# An antibody interface with the TFIIH subunit TFB5

The starting design is an antibody Fv that sits against a strand and a neighbouring helical surface of fungal TFB5, a subunit of the general transcription and DNA repair factor IIH. All structures and outcomes here are computed predictions that no experiment has verified.

Target sequence: MLTPVDATGVLVQCDPSIKAIINKIDAARNDFIVEDLDDETVLIKETKMAELKERLKEELRDTVKEAEESESD

Starting design: VH: QVQLQESGPGLVKPSETLSLTCTVSGFSVSNADLHWVRQAPGKGLEWLGVIDMTFIIIYNTPFTSRLTISVDTSKNQFSLKLSSVTAADTAVYYCAREEDSALDHWGQGTLVTVSS VL: EIVLTQSPDFQSVTPKEKVTITCRASQSVGYYLHWYQQKPDQSPKLLIKHTTELESGIPSRFSGSGSGTDFTLTINSLEAEDAATYYCQQDFSPPTTFGQGTKLEIK

Predicted structure:
Amino acid sequence: MLTPVDATGVLVQCDPSIKAIINKIDAARNDFIVEDLDDETVLIKETKMAELKERLKEELRDTVKEAEESESD
Amino acid sequence: QVQLQESGPGLVKPSETLSLTCTVSGFSVSNADLHWVRQAPGKGLEWLGVIDMTFIIIYNTPFTSRLTISVDTSKNQFSLKLSSVTAADTAVYYCAREEDSALDHWGQGTLVTVSS
Amino acid sequence: EIVLTQSPDFQSVTPKEKVTITCRASQSVGYYLHWYQQKPDQSPKLLIKHTTELESGIPSRFSGSGSGTDFTLTINSLEAEDAATYYCQQDFSPPTTFGQGTKLEIK
Repeated sequence: MLTPVDATGVLVQCDPSIKAIINKIDAARNDFIVEDLDDETVLIKETKMAELKERLKEELRDTVKEAEESESD
Repeated sequence: QVQLQESGPGLVKPSETLSLTCTVSGFSVSNADLHWVRQAPGKGLEWLGVIDMTFIIIYNTPFTSRLTISVDTSKNQFSLKLSSVTAADTAVYYCAREEDSALDHWGQGTLVTVSS
Repeated sequence: EIVLTQSPDFQSVTPKEKVTITCRASQSVGYYLHWYQQKPDQSPKLLIKHTTELESGIPSRFSGSGSGTDFTLTINSLEAEDAATYYCQQDFSPPTTFGQGTKLEIK
């Protein structure tokens, strides 16, 4: 099975705007982030990477729709 | 009709930065996870890193201090920069698309030689 | 990091024979194990994803089996064009890793 040890982390790099969204996703239960390294880098629980990716897709989809609606007006 | 094609200089001097671009057609770079993989002459495949469709980037551990992966959505391209190269970085470099966990489409590969 | 060890490193084979290549993972990868074929001077080509799923356009003589740590690629009745190097890859846990490769030659 299935899940690695929770202390094992994946080093993730992203723009600060994406990093802020990751922090928002983690805020409820602190169950994604192992260590917050800097504005563009964070260590994420290996067992939570798939869920984080899905949550980010949702957040980014919503953000893109808001920007497109503003431009269209 | 998915296609990926690597481009960039074939010769790089030691200590300089290797820079490659992957041009993508048949899909948007924002709709797929995109990988860089290399293969030293006569050797096996070595994964370098990925930029996923949420634009987070994961690098293979030995490369975290030297490797930069980036995307340009307006040109439908993603790029690799590897700093401080040595002869050990001589390889064929591939870009590849991930679909359903597997690398289903690969570029043709480009040989980069690091030599004085 | 999960190490994938393939066996054998080399195999010289007569056409029409059954060929078996194994891949062993240092820890369980579930079913997130993929197989690639690479012919000389060509890019890798996906053969099988998720242990058993034959990729579109790949001949039915190729099959995969296994789970967890032990996986097998089988070529049922080898063709001359199957001379290549074969790699397994796990995508269960970052960093994704490849086996060292198995080179098949035609006798």

Binder residues are marked HC (heavy chain) or LC (light chain), and numbering runs sequentially along each chain.

CDR-H2 supplies most of the starting interface. Along the strand, HC I56 meets target V12 and HC I58 meets target V10. HC I57 forms a backbone hydrogen bond with target Q13, which also bonds to HC Y59, while framework residue HC T64 rests on target L11. On the helical surface, HC M53 touches target K57, and HC T54 lies against target L56, K57 and L60. From CDR-L3, LC S93 hydrogen-bonds to target E46 and LC P94 contacts target V10.

Each new design is built from, and compared with, the best so far, called the incumbent.

## CDR-L3 and the target strand

The first design carries LC F92W and ranks about level with the start. Neither aromatic ring makes steady contact with the target, so the larger one apparently has nothing to add. The substitution is set aside.

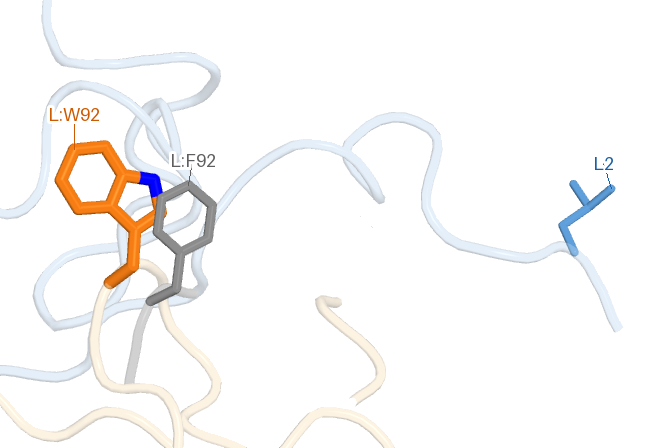
LC F92W is shown near target L2, with the old side chain gray, the new one orange and the target blue. Dashes in these pictures mark polar contacts in a single prediction; the text counts only contacts that most of the models share.

For HC I58A together with LC S93T, the predicted effect is negative. The incumbent uses these positions to contact target V10 and E46, but the variant cannot be placed reliably on the target. Alanine may leave a hydrophobic gap, although either substitution could be responsible.

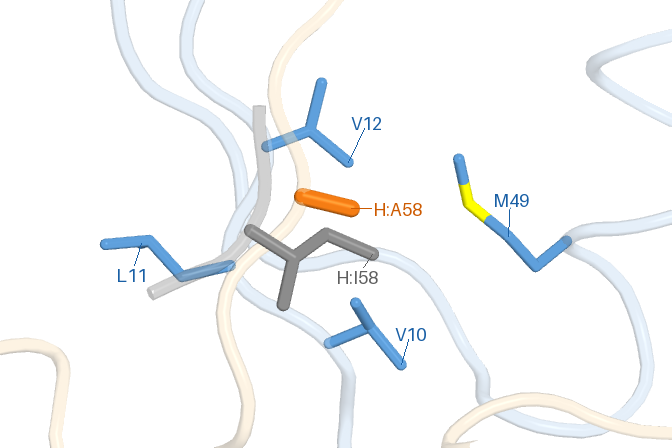
HC I58A is shown with target V10, L11, V12 and M49.

LC S93Q leaves the ranking essentially unchanged. The serine's hydrogen bond to target E46 gives way to glancing contacts between glutamine and target E46 and T47. That bond therefore seems dispensable, but the exchange gains nothing and serine stays.

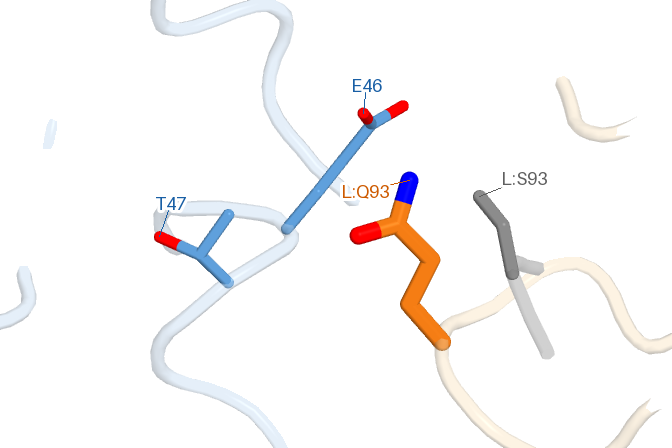
LC S93Q is shown beside target E46 and T47.

With HC I57G, the design is expected to be a weaker binder. Isoleucine lies against target Q13 and pairs with its backbone, whereas the glycine variant has no dependable pose. Glycine can still form backbone hydrogen bonds, so lost side-chain packing or added flexibility is the likelier cause.

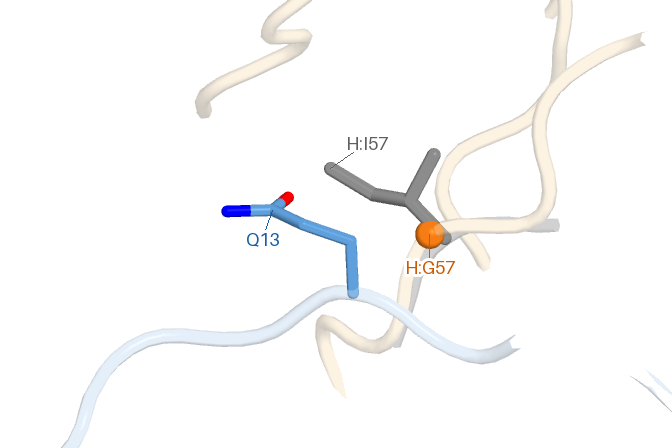
HC I57G is shown beside target Q13.

## The heavy-chain loops and the helical surface

HC S30N has a neutral predicted effect. This CDR-H1 position has no lasting contact with the target as either serine or asparagine, and the starting design remains the incumbent.

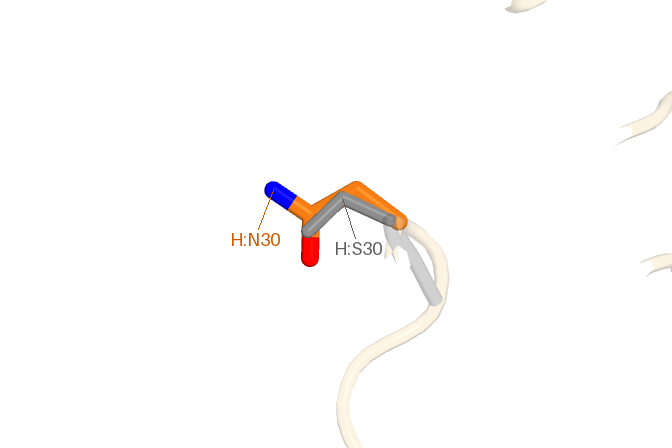
HC S30N is shown with no target residue close enough to draw.

Combining HC T54V and HC F55Y gives a design that ranks about the same. Valine, similar in shape to threonine, keeps the contacts with target L56, K57 and L60. Tyrosine settles against target I18, whereas phenylalanine only grazes target Q13 and C14, and HC D52 gains a salt bridge to target K53. The added contacts bring no evident benefit, and the pair is not kept.

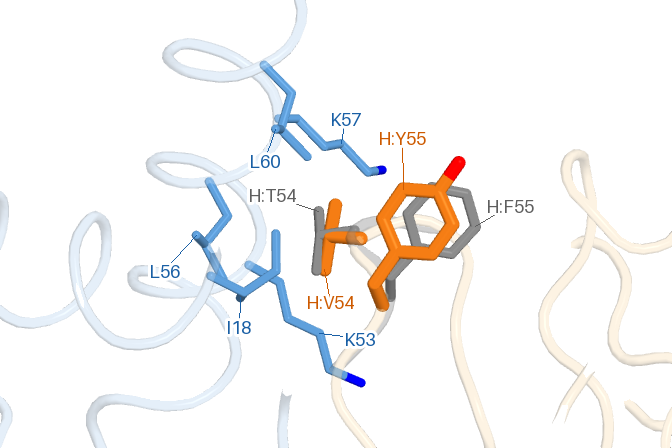
HC T54V and HC F55Y are shown with target I18, K53, L56, K57 and L60.

Combining HC T54L and HC F55G gives a design that ranks higher. Leucine packs only against target L60, and glycine brushes target Q13 and C14 much as phenylalanine does. The surroundings shift, however: HC I56 moves from target V12 to I18, HC Y59 gains a backbone hydrogen bond with target L11, and HC D52 forms the salt bridge to target K53.

Glycine may let the loop turn so that it pairs more fully with the strand, though its effect cannot be separated from leucine's. The salt bridge alone is an unlikely explanation, since the previous design has it too. Both substitutions enter the incumbent.

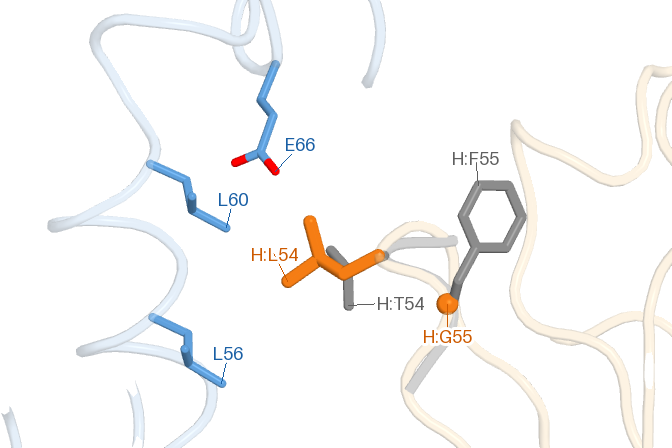
HC T54L and HC F55G are shown with target L56, L60 and E66, the old binder laid onto the new pose.

The design with HC S30T and HC I58L ranks lower. HC position 30 still makes no steady contact, and leucine touches target V10 and M49 just as isoleucine does. The contacts do not explain the loss, although isoleucine's branching near the backbone generally suits an extended strand better.

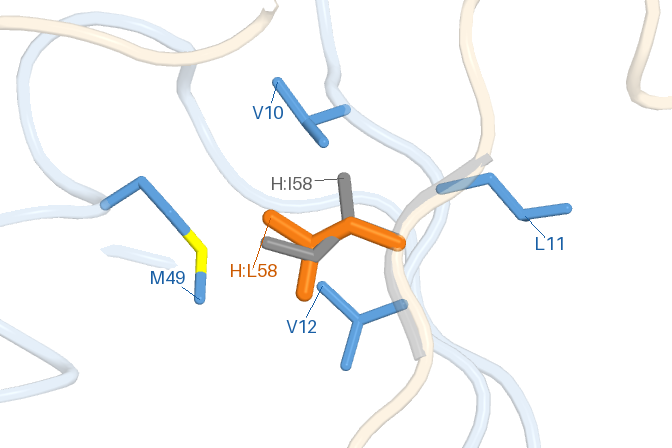
HC I58L is shown with target V10, L11, V12 and M49.

## Between the strand and the helices

For HC I56L with HC E99D, the predicted effect is positive. Isoleucine contacts target I18, whereas leucine reaches target V12, C14, K53 and L56, spanning strand and helix. HC L54 also trades target L60 for K53, L56 and K57, while a salt bridge between HC D33 and target K53 is lost.

HC position 99, in CDR-H3, has no steady contact before or after. A better hydrophobic fit at HC position 56 is thus the more plausible cause, though this pair alone cannot establish it. Both substitutions are carried forward.

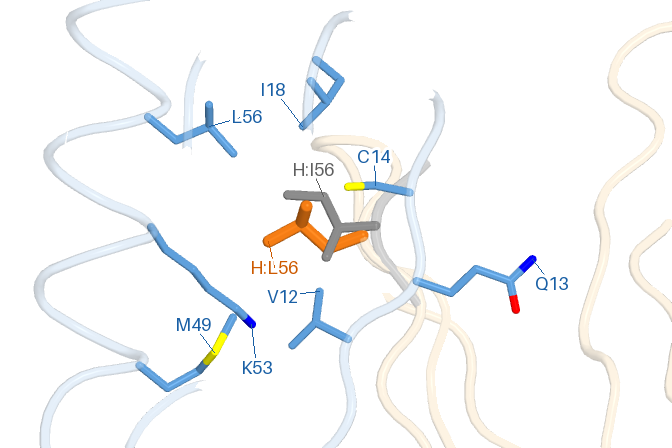
HC I56L is shown among target V12, C14, I18, K53 and L56.

HC L56H with LC P94V is expected to give a far weaker binder. In the incumbent, the leucine sits between strand and helix and the proline lies against target V10 and M49; the variant has no trustworthy placement. Burying a polar histidine could be costly, as could removing proline's restraint on CDR-L3.

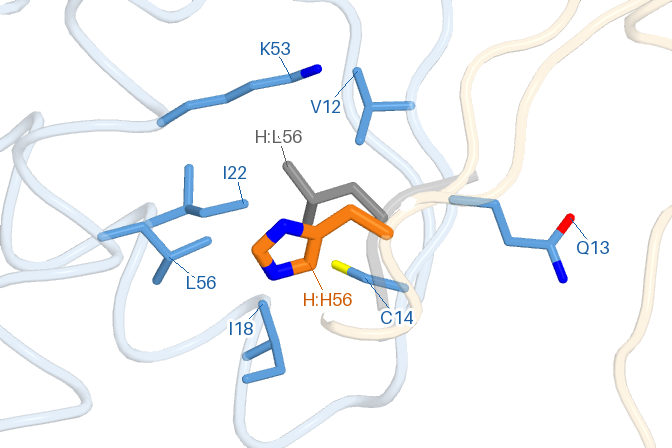
HC L56H is laid onto the earlier design's pose, among target V12, C14, I18, K53 and L56.

Made alone, the reversion HC L56I ranks lower. Isoleucine returns to target I18 and gives up target V12, C14, K53 and L56, while HC L54 slips back to target L60. Because HC D99 stays in place, this comparison isolates the value of leucine, which is retained. The two side chains are isomers, so the preference probably reflects where they branch.

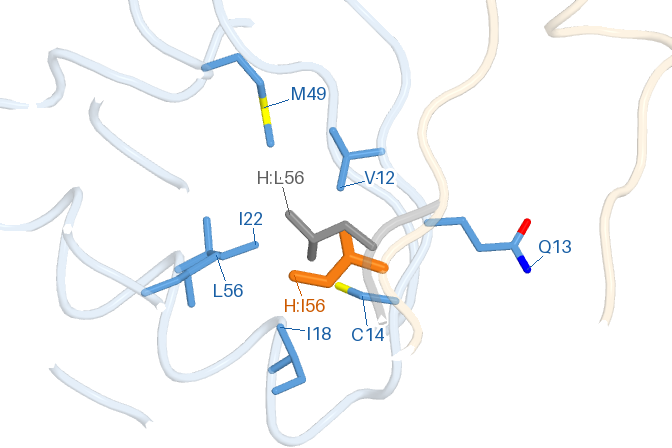
HC L56I is shown among target V12, C14, I18, M49 and L56.

## The light-chain edge and the strand contacts

LC S93Q, made on the current incumbent, ranks higher and is adopted. Serine's hydrogen bond to the backbone of target E46 is replaced by glutamine packing against target E46 and T47. On the starting design, the same substitution only skims these residues and is neutral. The intervening heavy-chain changes may position the binder so that the longer side chain can settle there.

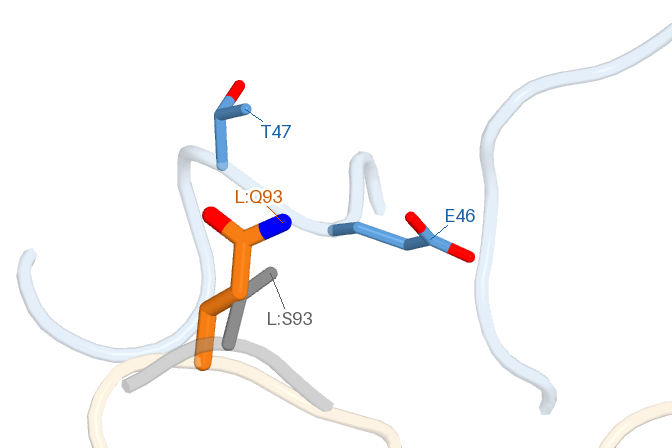
LC S93Q is shown with target E46 and T47.

HC I58T with HC Y59F makes no clear difference to the ranking. Threonine keeps target V10 but loses M49. Phenylalanine preserves the backbone bond to target L11 and the packing against target L11 and Q13, but lacks tyrosine's hydrogen bond to the latter. HC L56 also loses touch with target K53. Retaining a β-branched residue and an aromatic ring may be enough to support the strand pairing. The incumbent stands.

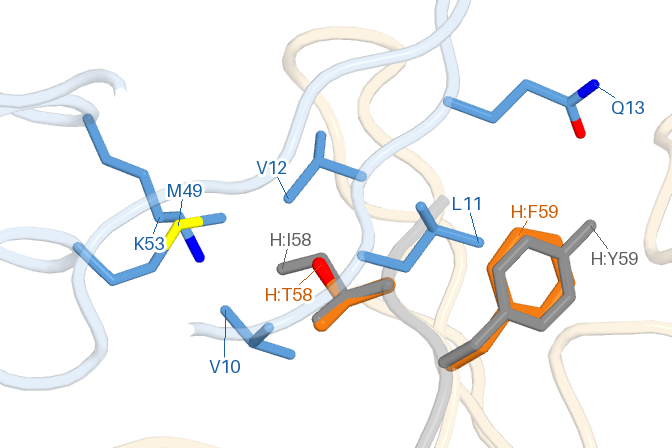
HC I58T and HC Y59F are shown with target V10, L11, Q13, M49 and K53.

With HC L56F and HC I58F, the predicted effect is strongly negative. The incumbent's aliphatic side chains cover adjoining patches, around target V12 and L56 and around target V10 and M49. No reliable pose emerges for the variant. Two rigid rings may overfill this space, but their separate effects are unknown.

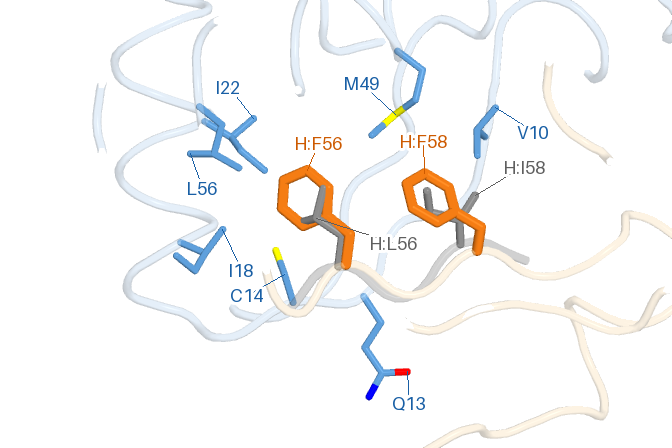
HC L56F and HC I58F are shown with target V10, C14, I18, I22, M49 and L56.

The design carrying HC I57H and HC Y59L ranks lower. Both positions keep their backbone hydrogen bonds, and histidine still rests on target Q13. Leucine, however, loses tyrosine's packing against target L11 and Q13 and its hydrogen bond to the latter, and HC L56 again parts from target K53. Since the design containing HC F59 tolerates those last two losses, the missing ring is a reasonable suspect, although histidine may contribute.

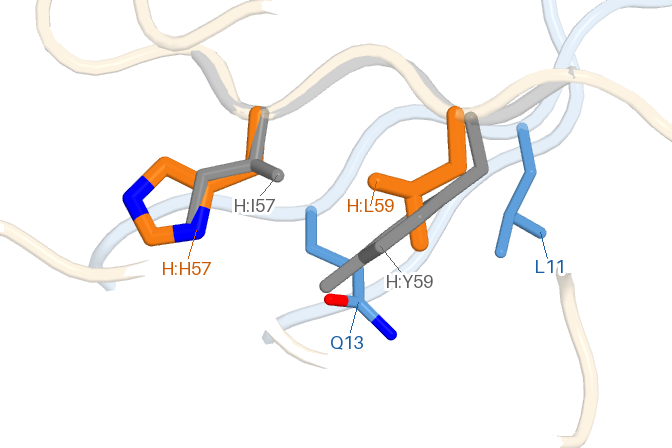
HC I57H and HC Y59L are shown with target L11 and Q13.

## The interface as a whole

The best design carries HC T54L, HC F55G, HC I56L, HC E99D and LC S93Q. It ranks far higher than the start, and its interface is predicted with confidence.

Final design: VH: QVQLQESGPGLVKPSETLSLTCTVSGFSVSNADLHWVRQAPGKGLEWLGVIDMLGLIIYNTPFTSRLTISVDTSKNQFSLKLSSVTAADTAVYYCAREDDSALDHWGQGTLVTVSS VL: EIVLTQSPDFQSVTPKEKVTITCRASQSVGYYLHWYQQKPDQSPKLLIKHTTELESGIPSRFSGSGSGTDFTLTINSLEAEDAATYYCQQDFQPPTTFGQGTKLEIK

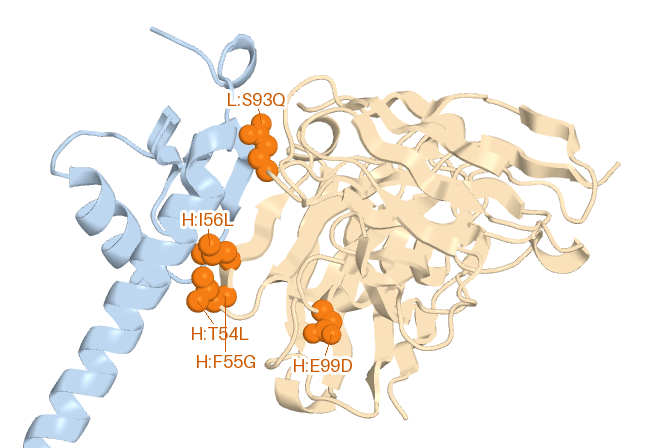
The final complex is shown with the target pale blue, the binder pale orange and the side chains that differ from the start as orange spheres.

The predictions favor a binder whose CDR-H2 pairs with the target strand, through backbone hydrogen bonds from HC I57 to target Q13 and from HC Y59 to target L11. A β-branched residue at HC position 58 and an aromatic ring at HC position 59 appear to support this arrangement. The clearest side-chain preference is for leucine at HC position 56, between strand and helix.

Around that core, the predictions favor HC L54 and HC G55 as a pair, with HC D52 placed opposite target K53. On the light chain, LC P94 covers target V10 and M49, and LC Q93 helps at target E46 and T47 once the heavy-chain substitutions are present.

They disfavor isoleucine at HC position 56 and glycine at HC position 57. Designs with a ring at HC position 56, with alanine, leucine or phenylalanine at HC position 58, or with leucine at HC position 59 also fare worse, though each carries a second substitution. Overall, the predicted preference is for an intact strand pairing beside medium-sized aliphatic side chains whose shapes match the target surface.